# A nanobody against a tick PDZ domain

The target is a PDZ domain-containing protein from hard ticks (Ixodidae), and the sequence used here may represent just one domain of it.

Target sequence: MDGRMRVTVRRTKPVLGIAIEGGNNTSQQLPRIISIHDSGAASEAGGLQTGHVILEVQGVSTRRMSHGHVAKMIADAYYGSPGGVSLLVGQGPARPRRQSVMIVDD

The site comprises a loop from Lys13 to Gly17, the strand from Ile18 to Ile20, a second loop bearing His37 and Ser39, and a helical face from Gly68 to Gly80. The binder is a 117-residue nanobody, numbered sequentially rather than by an antibody convention.

Starting binder: QVQLQESGGGLVQPGGSLRLSCAASGSFSSDAVMGWYRQAPGKQREPVAISFVGLAPYYAEPVKGRFTISRDNAQNKVYLQMNSLKPEDTAVYYCWLFNFESDSESWGQGTQVTVSS

Structure prediction before any mutation:
């Protein structure tokens, strides 16, 4: 639907390997992937790209989640089971000017 | 190379407490991920607690509210405070570090934690 894609990143690597910015408490209200480390499971799984907006984590909408909440949900899912984390992603708008954030790898 | 040295394991009665310590030395980035895994007899090694620079830690569900990870970045140490210990916490506990500079994990030798009356 509208360029949306569901990606499941199983726990095949020691780290997930994505960095995100944004959340409901920031100017980038939907969290967005800003980097994908070659050494992580996200890169190995494929499908995720820098610039993707994360619309759901584990089937739960990110619309009202703070940055820290999104980061915690992603980490809890990835590190909590071999099944890993399921993300619904879509194409995002042009990046806002000021954001910095991390998950699993900073 | 990164070297990890654990200490603080031992035998404790149910309901007791232990504090594990791990000292990291060698070359690794300041954003390295550090934490604790454990392996019980006959089971796979599983994450227990993971400390991320600048974010809230991850805790495995069985240990939430009982275990606390803390990190001293100036001394390159990570700690695991284990309270309200149960027999099912019996395992070898391993200090773990992921270094983004070298794209690699490092493991300590492990420290035995045994919870038994």
């Amino acid at each position: 639907m509208d360029g949306r894609m569901r990606v499941t990143v199983r726990r095949t690597k020691p780290v997930l390997g994505i960095a995100i910015e944004g959340g409901n408490n920031t100017s980038q209200q939907l969290p967005r992937i800003i980097s994908i480390h070659d050494s992580g499971a996200a890169s190995e799984a494929g499908g995720l790209q820098t610039g993707h907006v994360i619309l759901e984590v584990q089937g739960v909408s990110t619309r009202r989640m703070s940055h820290g909440h999104v980061a915690k949900m992603i980490a809890d899912a990835y590190y909590g089971s071999p099944g890993g984390v399921s993300l619904l992603v879509g194409q995002g708008p042009a990046r806002p000017r000021r954001q910095s954030v991390m998950i699993v790898d900073d | 190379q990164v070297q990890l040295q654990e200490s603080g394991g031992g035998l404790v009665q149910p309901g007791g407490s232990l504090r594990l310590s791990c000292a990291a030395s060698g070359s690794f980035s300041s954003d390295a991920v550090m934490g604790w895994y454990r392996q019980a007899p006959g089971k796979q090694r599983e994450p227990v607690a993971i400390s991320f620079v600048g974010l809230a830690p991850y805790y495995a569900e069985p240990v939430k509210g009982r275990f606390t990870i803390s990190r001293d970045n100036a001394q390159n140490k990570v700690y695991l405070q284990m309270n309200s210990l149960k027999p099912e916490d019996t395992a070898v506990y391993y200090c773990w570090l992921f270094n983004f500079e070298s794209d690699s994990e490092s493991w300590g030798q492990g420290t035995q934690v045994t919870v038994s009356s």

All structures and binding effects here are computed, not measured. Each candidate is made from, and compared with, the best design so far, called the parent.

## CDR3 at the loops and CDR2 at the helix

The first candidate carries D103E, for which weaker binding is computed. In the parent, binder Asp103 lies against target Ser39 and hydrogen-bonds to it. Glutamate keeps the charge but reaches one carbon farther, which may spoil that geometry. The candidate cannot be placed reliably on the target, so its contacts are unknown.

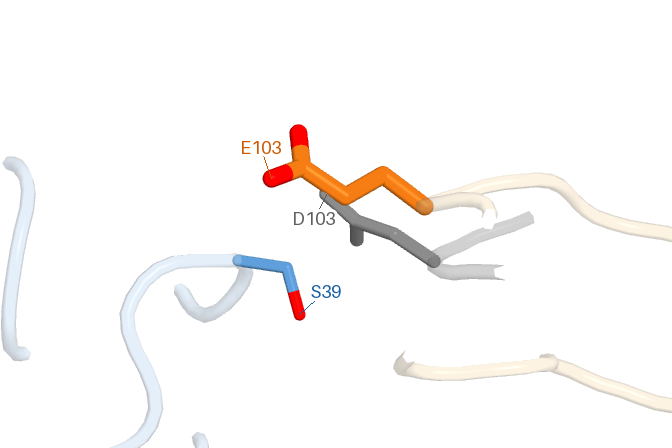
D103E near target Ser39, with the old side chain in gray, the new one in orange and target residues in blue. In every panel, a dashed line is a polar contact in that particular model; a bond that most other predictions lack is treated as absent in the text.

If I50L is introduced, binding is predicted to stay about the same. Both isomers give CDR2 a hydrophobic contact with target Tyr79. Elsewhere, binder Asp31 and the Phe100 backbone gain hydrogen bonds to target His37 and Ser39, respectively. Binder Asp103 loses its bond to Ser39, and Phe52 leaves target Ala75. These changes may cancel, and Ile50 stays.

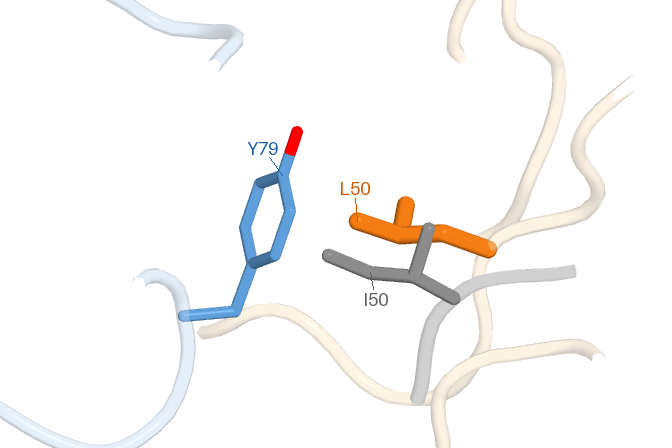
I50L beside target Tyr79.

Predicted affinity following Y58F and D103L decreases. In the parent, binder Tyr58 rests on target Asp76, Tyr79 and Gly80 and hydrogen-bonds to the Tyr79 backbone. The replacements remove its hydroxyl and the carboxylate that meets target Ser39. Either polar loss could matter, but with two changes and no dependable model of the complex, neither can be singled out.

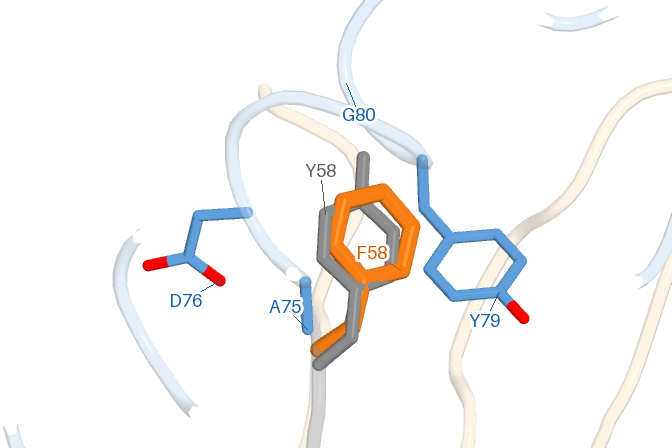
Y58F with target Ala75, Asp76, Tyr79 and Gly80.

For V53F with L55M, computed binding is essentially unaltered. Binder position 53 makes no consistent target contact as valine or phenylalanine, while Met55 touches target Ala71 just as Leu55 does. The larger ring apparently finds nothing to grip, and one flexible hydrophobic chain stands in for another. The parent is kept.

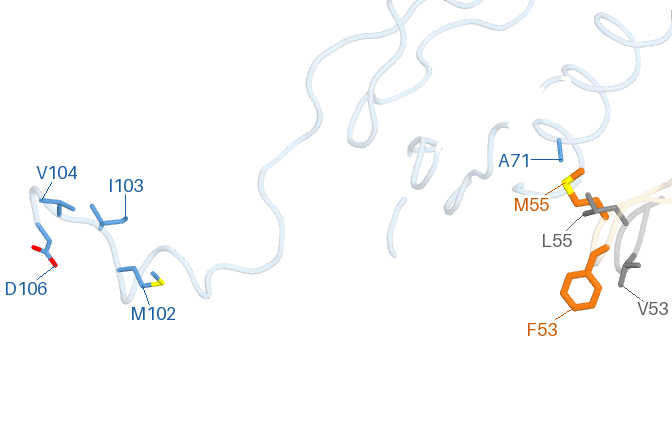
L55M and V53F with target Ala71 and residues of the target's C-terminal tail.

## Aromatic side chains on both sides of the site

If F98D is introduced, binding is expected to weaken greatly. Binder Phe98, in CDR3, covers target Pro14 and Val15. Aspartate offers these nonpolar side chains a smaller surface and a charge that is costly to bury, which may explain why no convincing complex emerges.

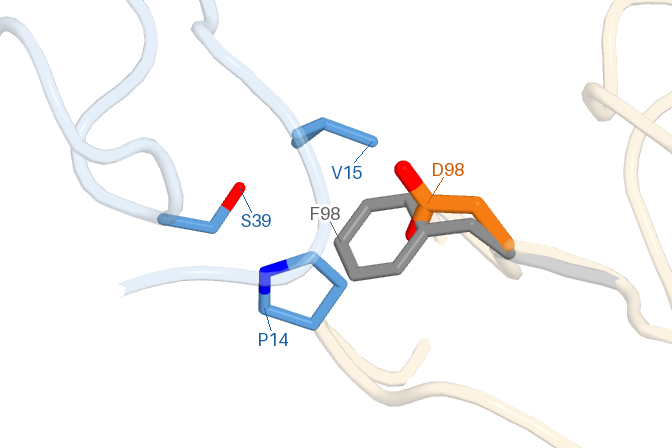
F98D, laid onto the parent's pose, with target Pro14, Val15 and Ser39.

Modelled affinity following F100V falls sharply, and the binder's placement becomes uncertain. Binder Phe100 only grazes target Val15 and Ser39 in the parent, so its contacts do not explain so large an effect. The ring may help shape CDR3 in a way that a short, branched side chain cannot.

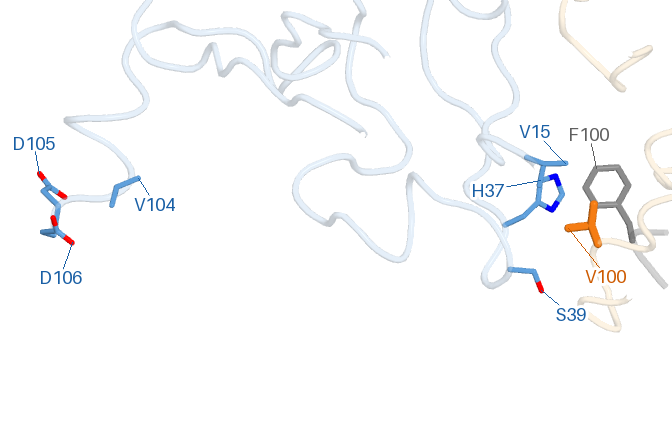
F100V with target Val15, His37, Ser39 and tail residues Val104 to Asp106.

The pair L55I and Y58K gives much weaker computed binding, with no trustworthy pose. Isoleucine moves the branch point of the binder side chain that touches target Ala71. Lysine removes the ring that covers target Asp76, Tyr79 and Gly80, and brings a positive charge to a helix already bearing Lys72. Losing the ring is a plausible cause, though this pair does not isolate it.

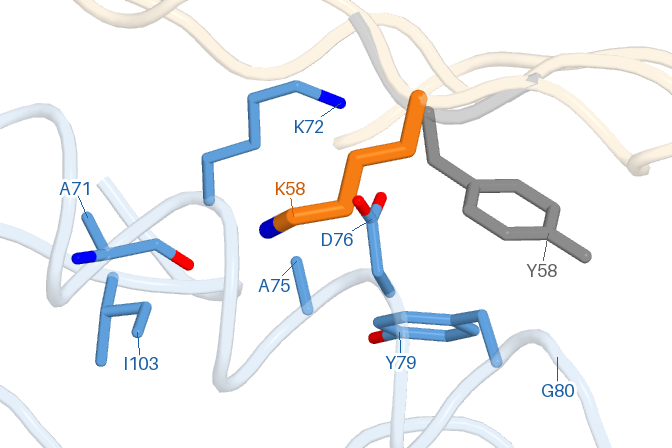
Y58K, laid onto the parent's pose, with target Ala71, Lys72, Ala75, Asp76, Tyr79 and Gly80.

If F100G is introduced, predicted binding weakens greatly, again without a settled pose. Glycine removes the light contact with target Val15 and Ser39 and loosens the binder's backbone. Since valine fares similarly, flexibility alone is an unlikely explanation; the shared feature is loss of the large ring.

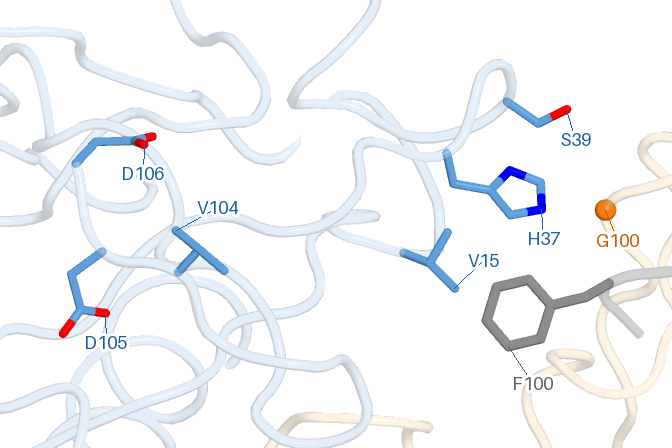
F100G with target Val15, His37, Ser39 and tail residues Val104 to Asp106.

## Around the target's Lys13–Gly17 loop

Predicted affinity following W96Y and E105S increases greatly. In the parent, both binder residues lie against target Pro14. Tyr96 keeps that contact, whereas Ser105 has no lasting contact with the target. The pose shifts: binder framework residue Tyr37 now meets Pro14 and hydrogen-bonds to its backbone, and binder Pro47 reaches target Tyr79. Smaller side chains, or one less charge beside proline, may allow this seating, but the credit belongs to the pair. This candidate becomes the parent.

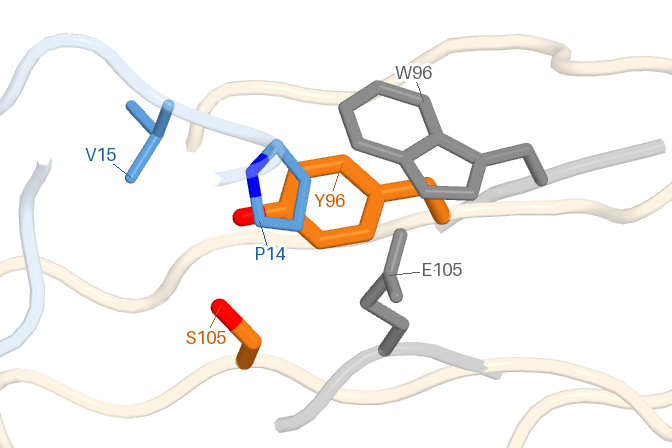
W96Y and E105S with target Pro14 and Val15.

Tighter binding is computed for F52E. Binder Phe52 lies on target Ala75 and Tyr79; Glu52 instead touches Leu16 and hydrogen-bonds to Tyr79 and to the backbone of Leu16 and Gly17. This loop corresponds to where PDZ domains typically cradle a peptide's terminal carboxylate, which glutamate may mimic.

The pose shifts again. Binder Gly54 forms a backbone-to-backbone hydrogen bond with target Ile20, Asp31 bonds to target His37, and Val33 meets target Val15. Binder Tyr37 leaves target Pro14, and Pro47 leaves target Arg11. Glu52 is carried forward in the new parent.

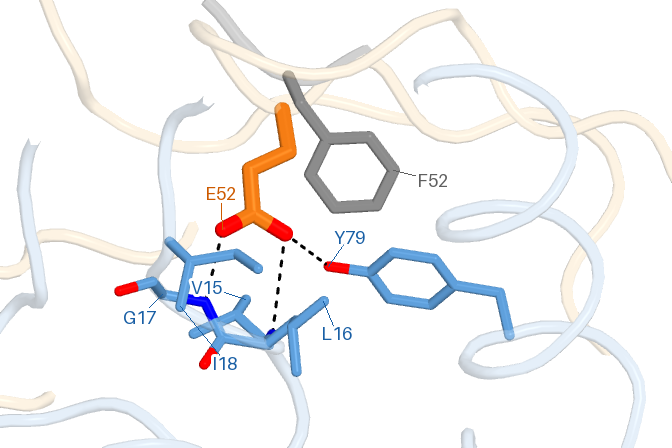
F52E, with the old binder laid onto the new pose, among target Val15, Leu16, Gly17, Ile18 and Tyr79.

If D31T and F100L are introduced, binding is expected to weaken. Thr31, in CDR1, loses the aspartate's hydrogen bond to target His37. Binder Phe100 now spans target Val15, Gly17 and His37 and bonds to Ser39 through its backbone, but Leu100 retains only the His37 contact.

The binder regains its Tyr37 and Pro47 contacts with target Pro14 and Arg11. However, it loses the Gly54 bond to target Ile20, the Leu55 contact with target Leu16 and a salt bridge from Asp103 to target Lys13. Either replacement could be responsible, and neither is kept.

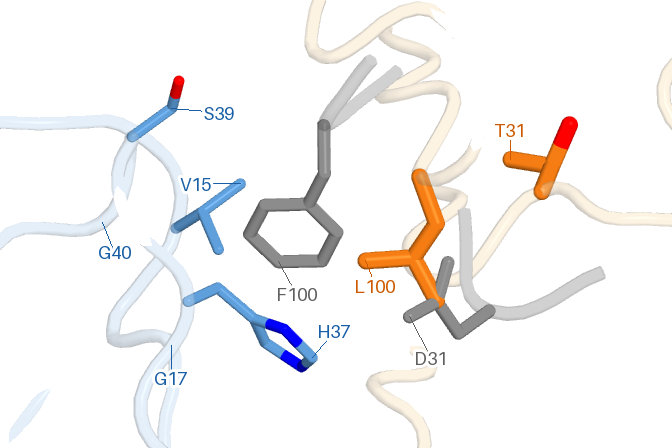
F100L and D31T with target Val15, Gly17, His37, Ser39 and Gly40.

Modelled affinity following F98Y is roughly maintained. The binder's ring still covers target Pro14 and Val15, and the contact with target Ser39 now includes hydrogen bonds to its side chain and backbone. Such bonds may only repay the cost of taking a hydroxyl out of water. Phe98 stays.

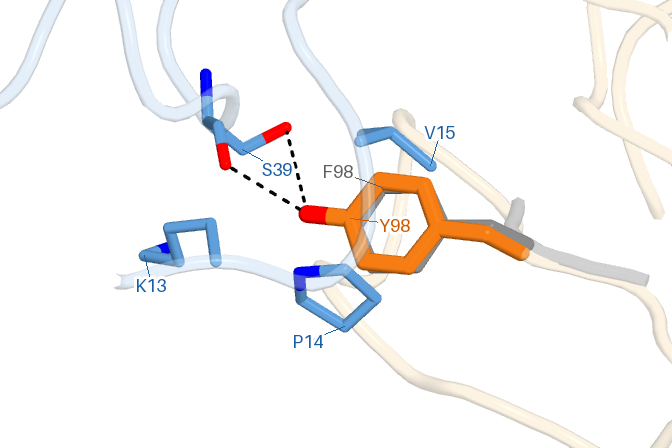
F98Y with target Lys13, Pro14, Val15 and Ser39.

For E52F with F100Y, computed binding is much weaker. The binder adopts a different pose, with Phe52 back on target Ala75 and Tyr79 and the glutamate's hydrogen bonds gone. Tyr100 touches only target His37, giving up Val15, Gly17 and the bond to Ser39. The result fits the earlier benefit of Glu52, although Tyr100 may contribute to the loss. The parent stands.

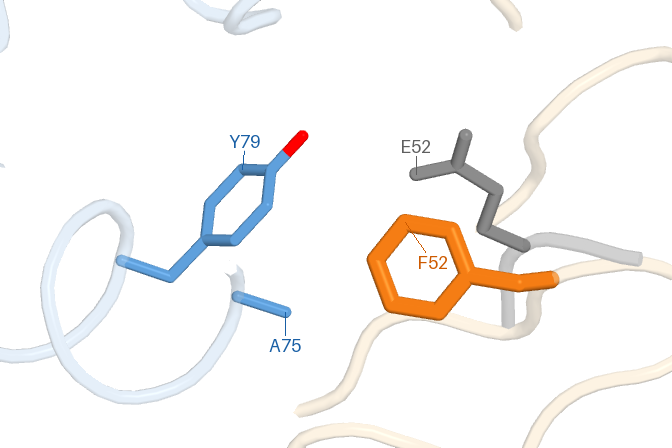
E52F, with the old binder laid onto the new pose, beside target Ala75 and Tyr79.

## The helix, the strand and the neighboring loop

If Y58L and F98D are introduced, predicted binding weakens greatly, and no reliable arrangement is found. Binder Tyr58 covers target Ala75, Asp76, Tyr79 and Gly80, while Phe98 covers target Pro14, Val15 and Ser39, so both sides of the interface lose a ring. F98D alone is damaging in the starting design, which leaves the share of Y58L unclear here.

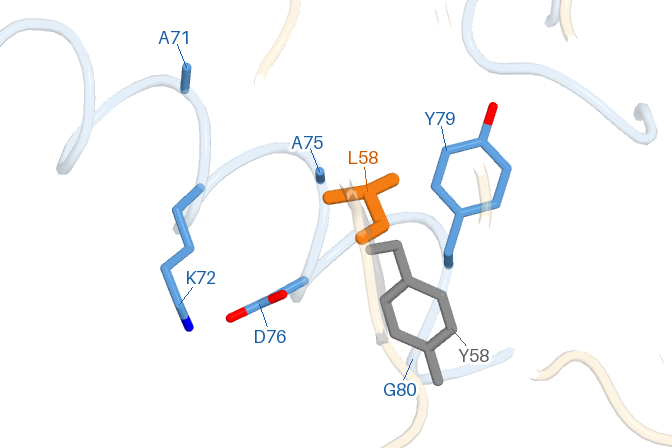
Y58L, laid onto the parent's pose, with target Ala71, Lys72, Ala75, Asp76, Tyr79 and Gly80.

Predicted affinity following V53I and Y96W increases. Binder Ile53, like valine, only skims target Ile18 and Ala19. Tyr96 has little contact with target Pro14 and Val15 in this pose, whereas the larger Trp96 rests on both; meanwhile binder Glu52 stops touching Leu16 but keeps its hydrogen bonds. Fuller coverage by tryptophan is a plausible, unisolated cause. It also suggests that the earlier gain need not have depended on tyrosine itself. Both replacements enter the new parent.

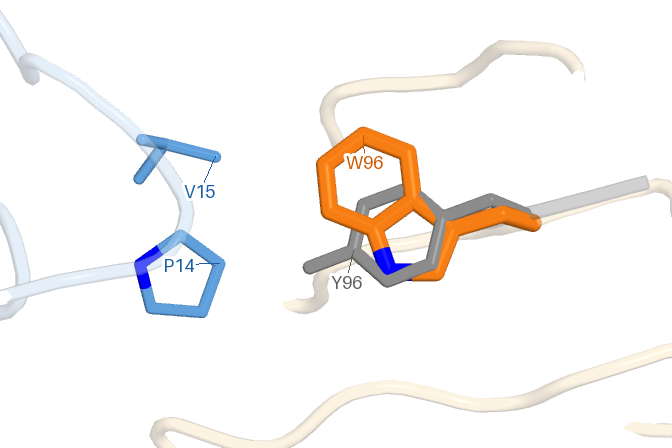
Y96W with target Pro14 and Val15.

Much weaker binding is computed for Y58L alone, and the docking becomes uncertain. Leucine is hydrophobic, but probably cannot match the flat surface that binder Tyr58 lays across target Ala75, Asp76, Tyr79 and Gly80. It also lacks the hydroxyl, so the two features remain unseparated. Tyr58 stays.

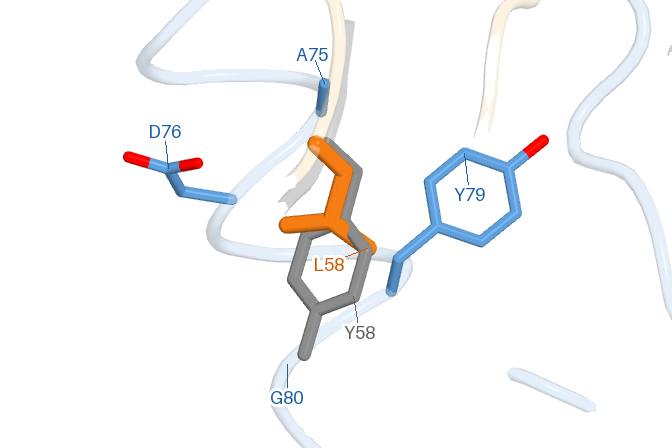
Y58L with target Ala75, Asp76, Tyr79 and Gly80.

If G54D and L55F are introduced, binding is predicted to weaken greatly. Binder Gly54 bonds to the backbone of target Ile20, whereas Asp54 merely brushes target Ala19, His67 and Ala71. Phe55 extends the leucine's contacts with target Leu16 and Ile74 to Ile18, Ala71 and Ala75. Yet binder Glu52 loses its bond to the Leu16 backbone, Ala56 leaves Ala71, and Tyr58 leaves Ala75. Added bulk at either position may push CDR2 out of register, and the parent is retained.

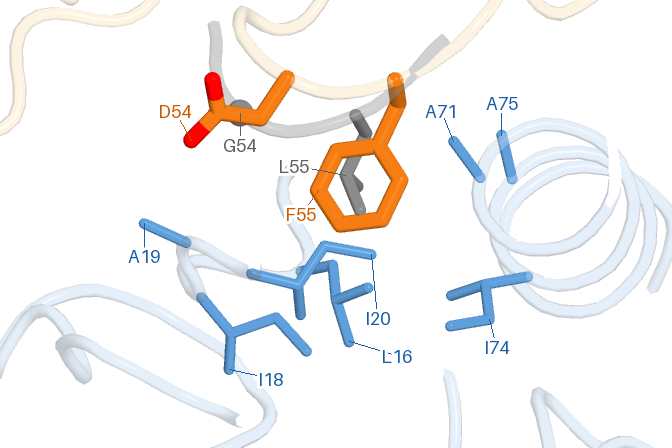
L55F and G54D with target Leu16, Ile18, Ala19, Ile20, Ala71, Ile74 and Ala75.

## What the target asks of a binder

The best design combines F52E, V53I and E105S, with position 96 back at tryptophan. Its interface is confidently modelled, and its predicted binding is far better than that of the starting design.

Final binder: QVQLQESGGGLVQPGGSLRLSCAASGSFSSDAVMGWYRQAPGKQREPVAISEIGLAPYYAEPVKGRFTISRDNAQNKVYLQMNSLKPEDTAVYYCWLFNFESDSSSWGQGTQVTVSS

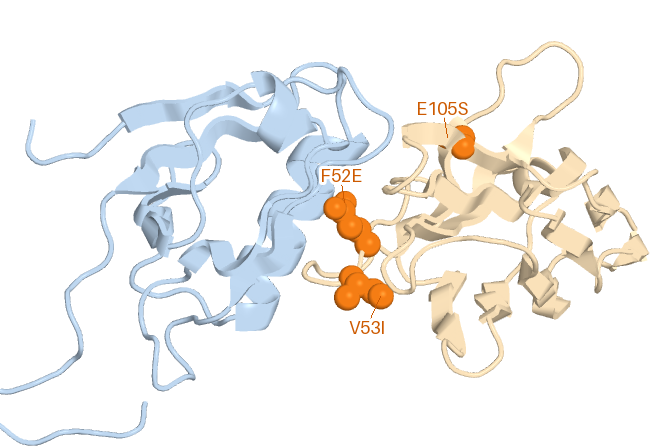
The final complex, with the target in pale blue, the binder in pale orange and side chains that differ from the start as orange spheres.

In CDR2, the predictions favor glutamate at 52, bonding to the backbone of target Leu16 and Gly17 and to Tyr79, and tyrosine at 58, lying across the helix. Between them, Gly54 pairs with the target strand at Ile20 and Leu55 fits against target Leu16 and Ile74. Binder Ile50 adds a hydrophobic contact with Tyr79, a role leucine also fills in the starting pose.

In CDR3, they favor aromatic cover for target Pro14 and Val15, from Trp96 and either phenylalanine or tyrosine at 98. Phenylalanine at 100 reaches from target Val15 to His37. At the edges, binder Asp31 and Asp103 supply polar partners for target His37 and Lys13, while Ser105 is supported only as part of a pair.

The predictions disfavor aspartate at 98, small residues at 100, leucine at 58, glutamate at 103, and enlarging 54 and 55 together. A carboxylate appears useful where the target offers backbone hydrogen-bond donors, and costly where it replaces a ring on nonpolar surface.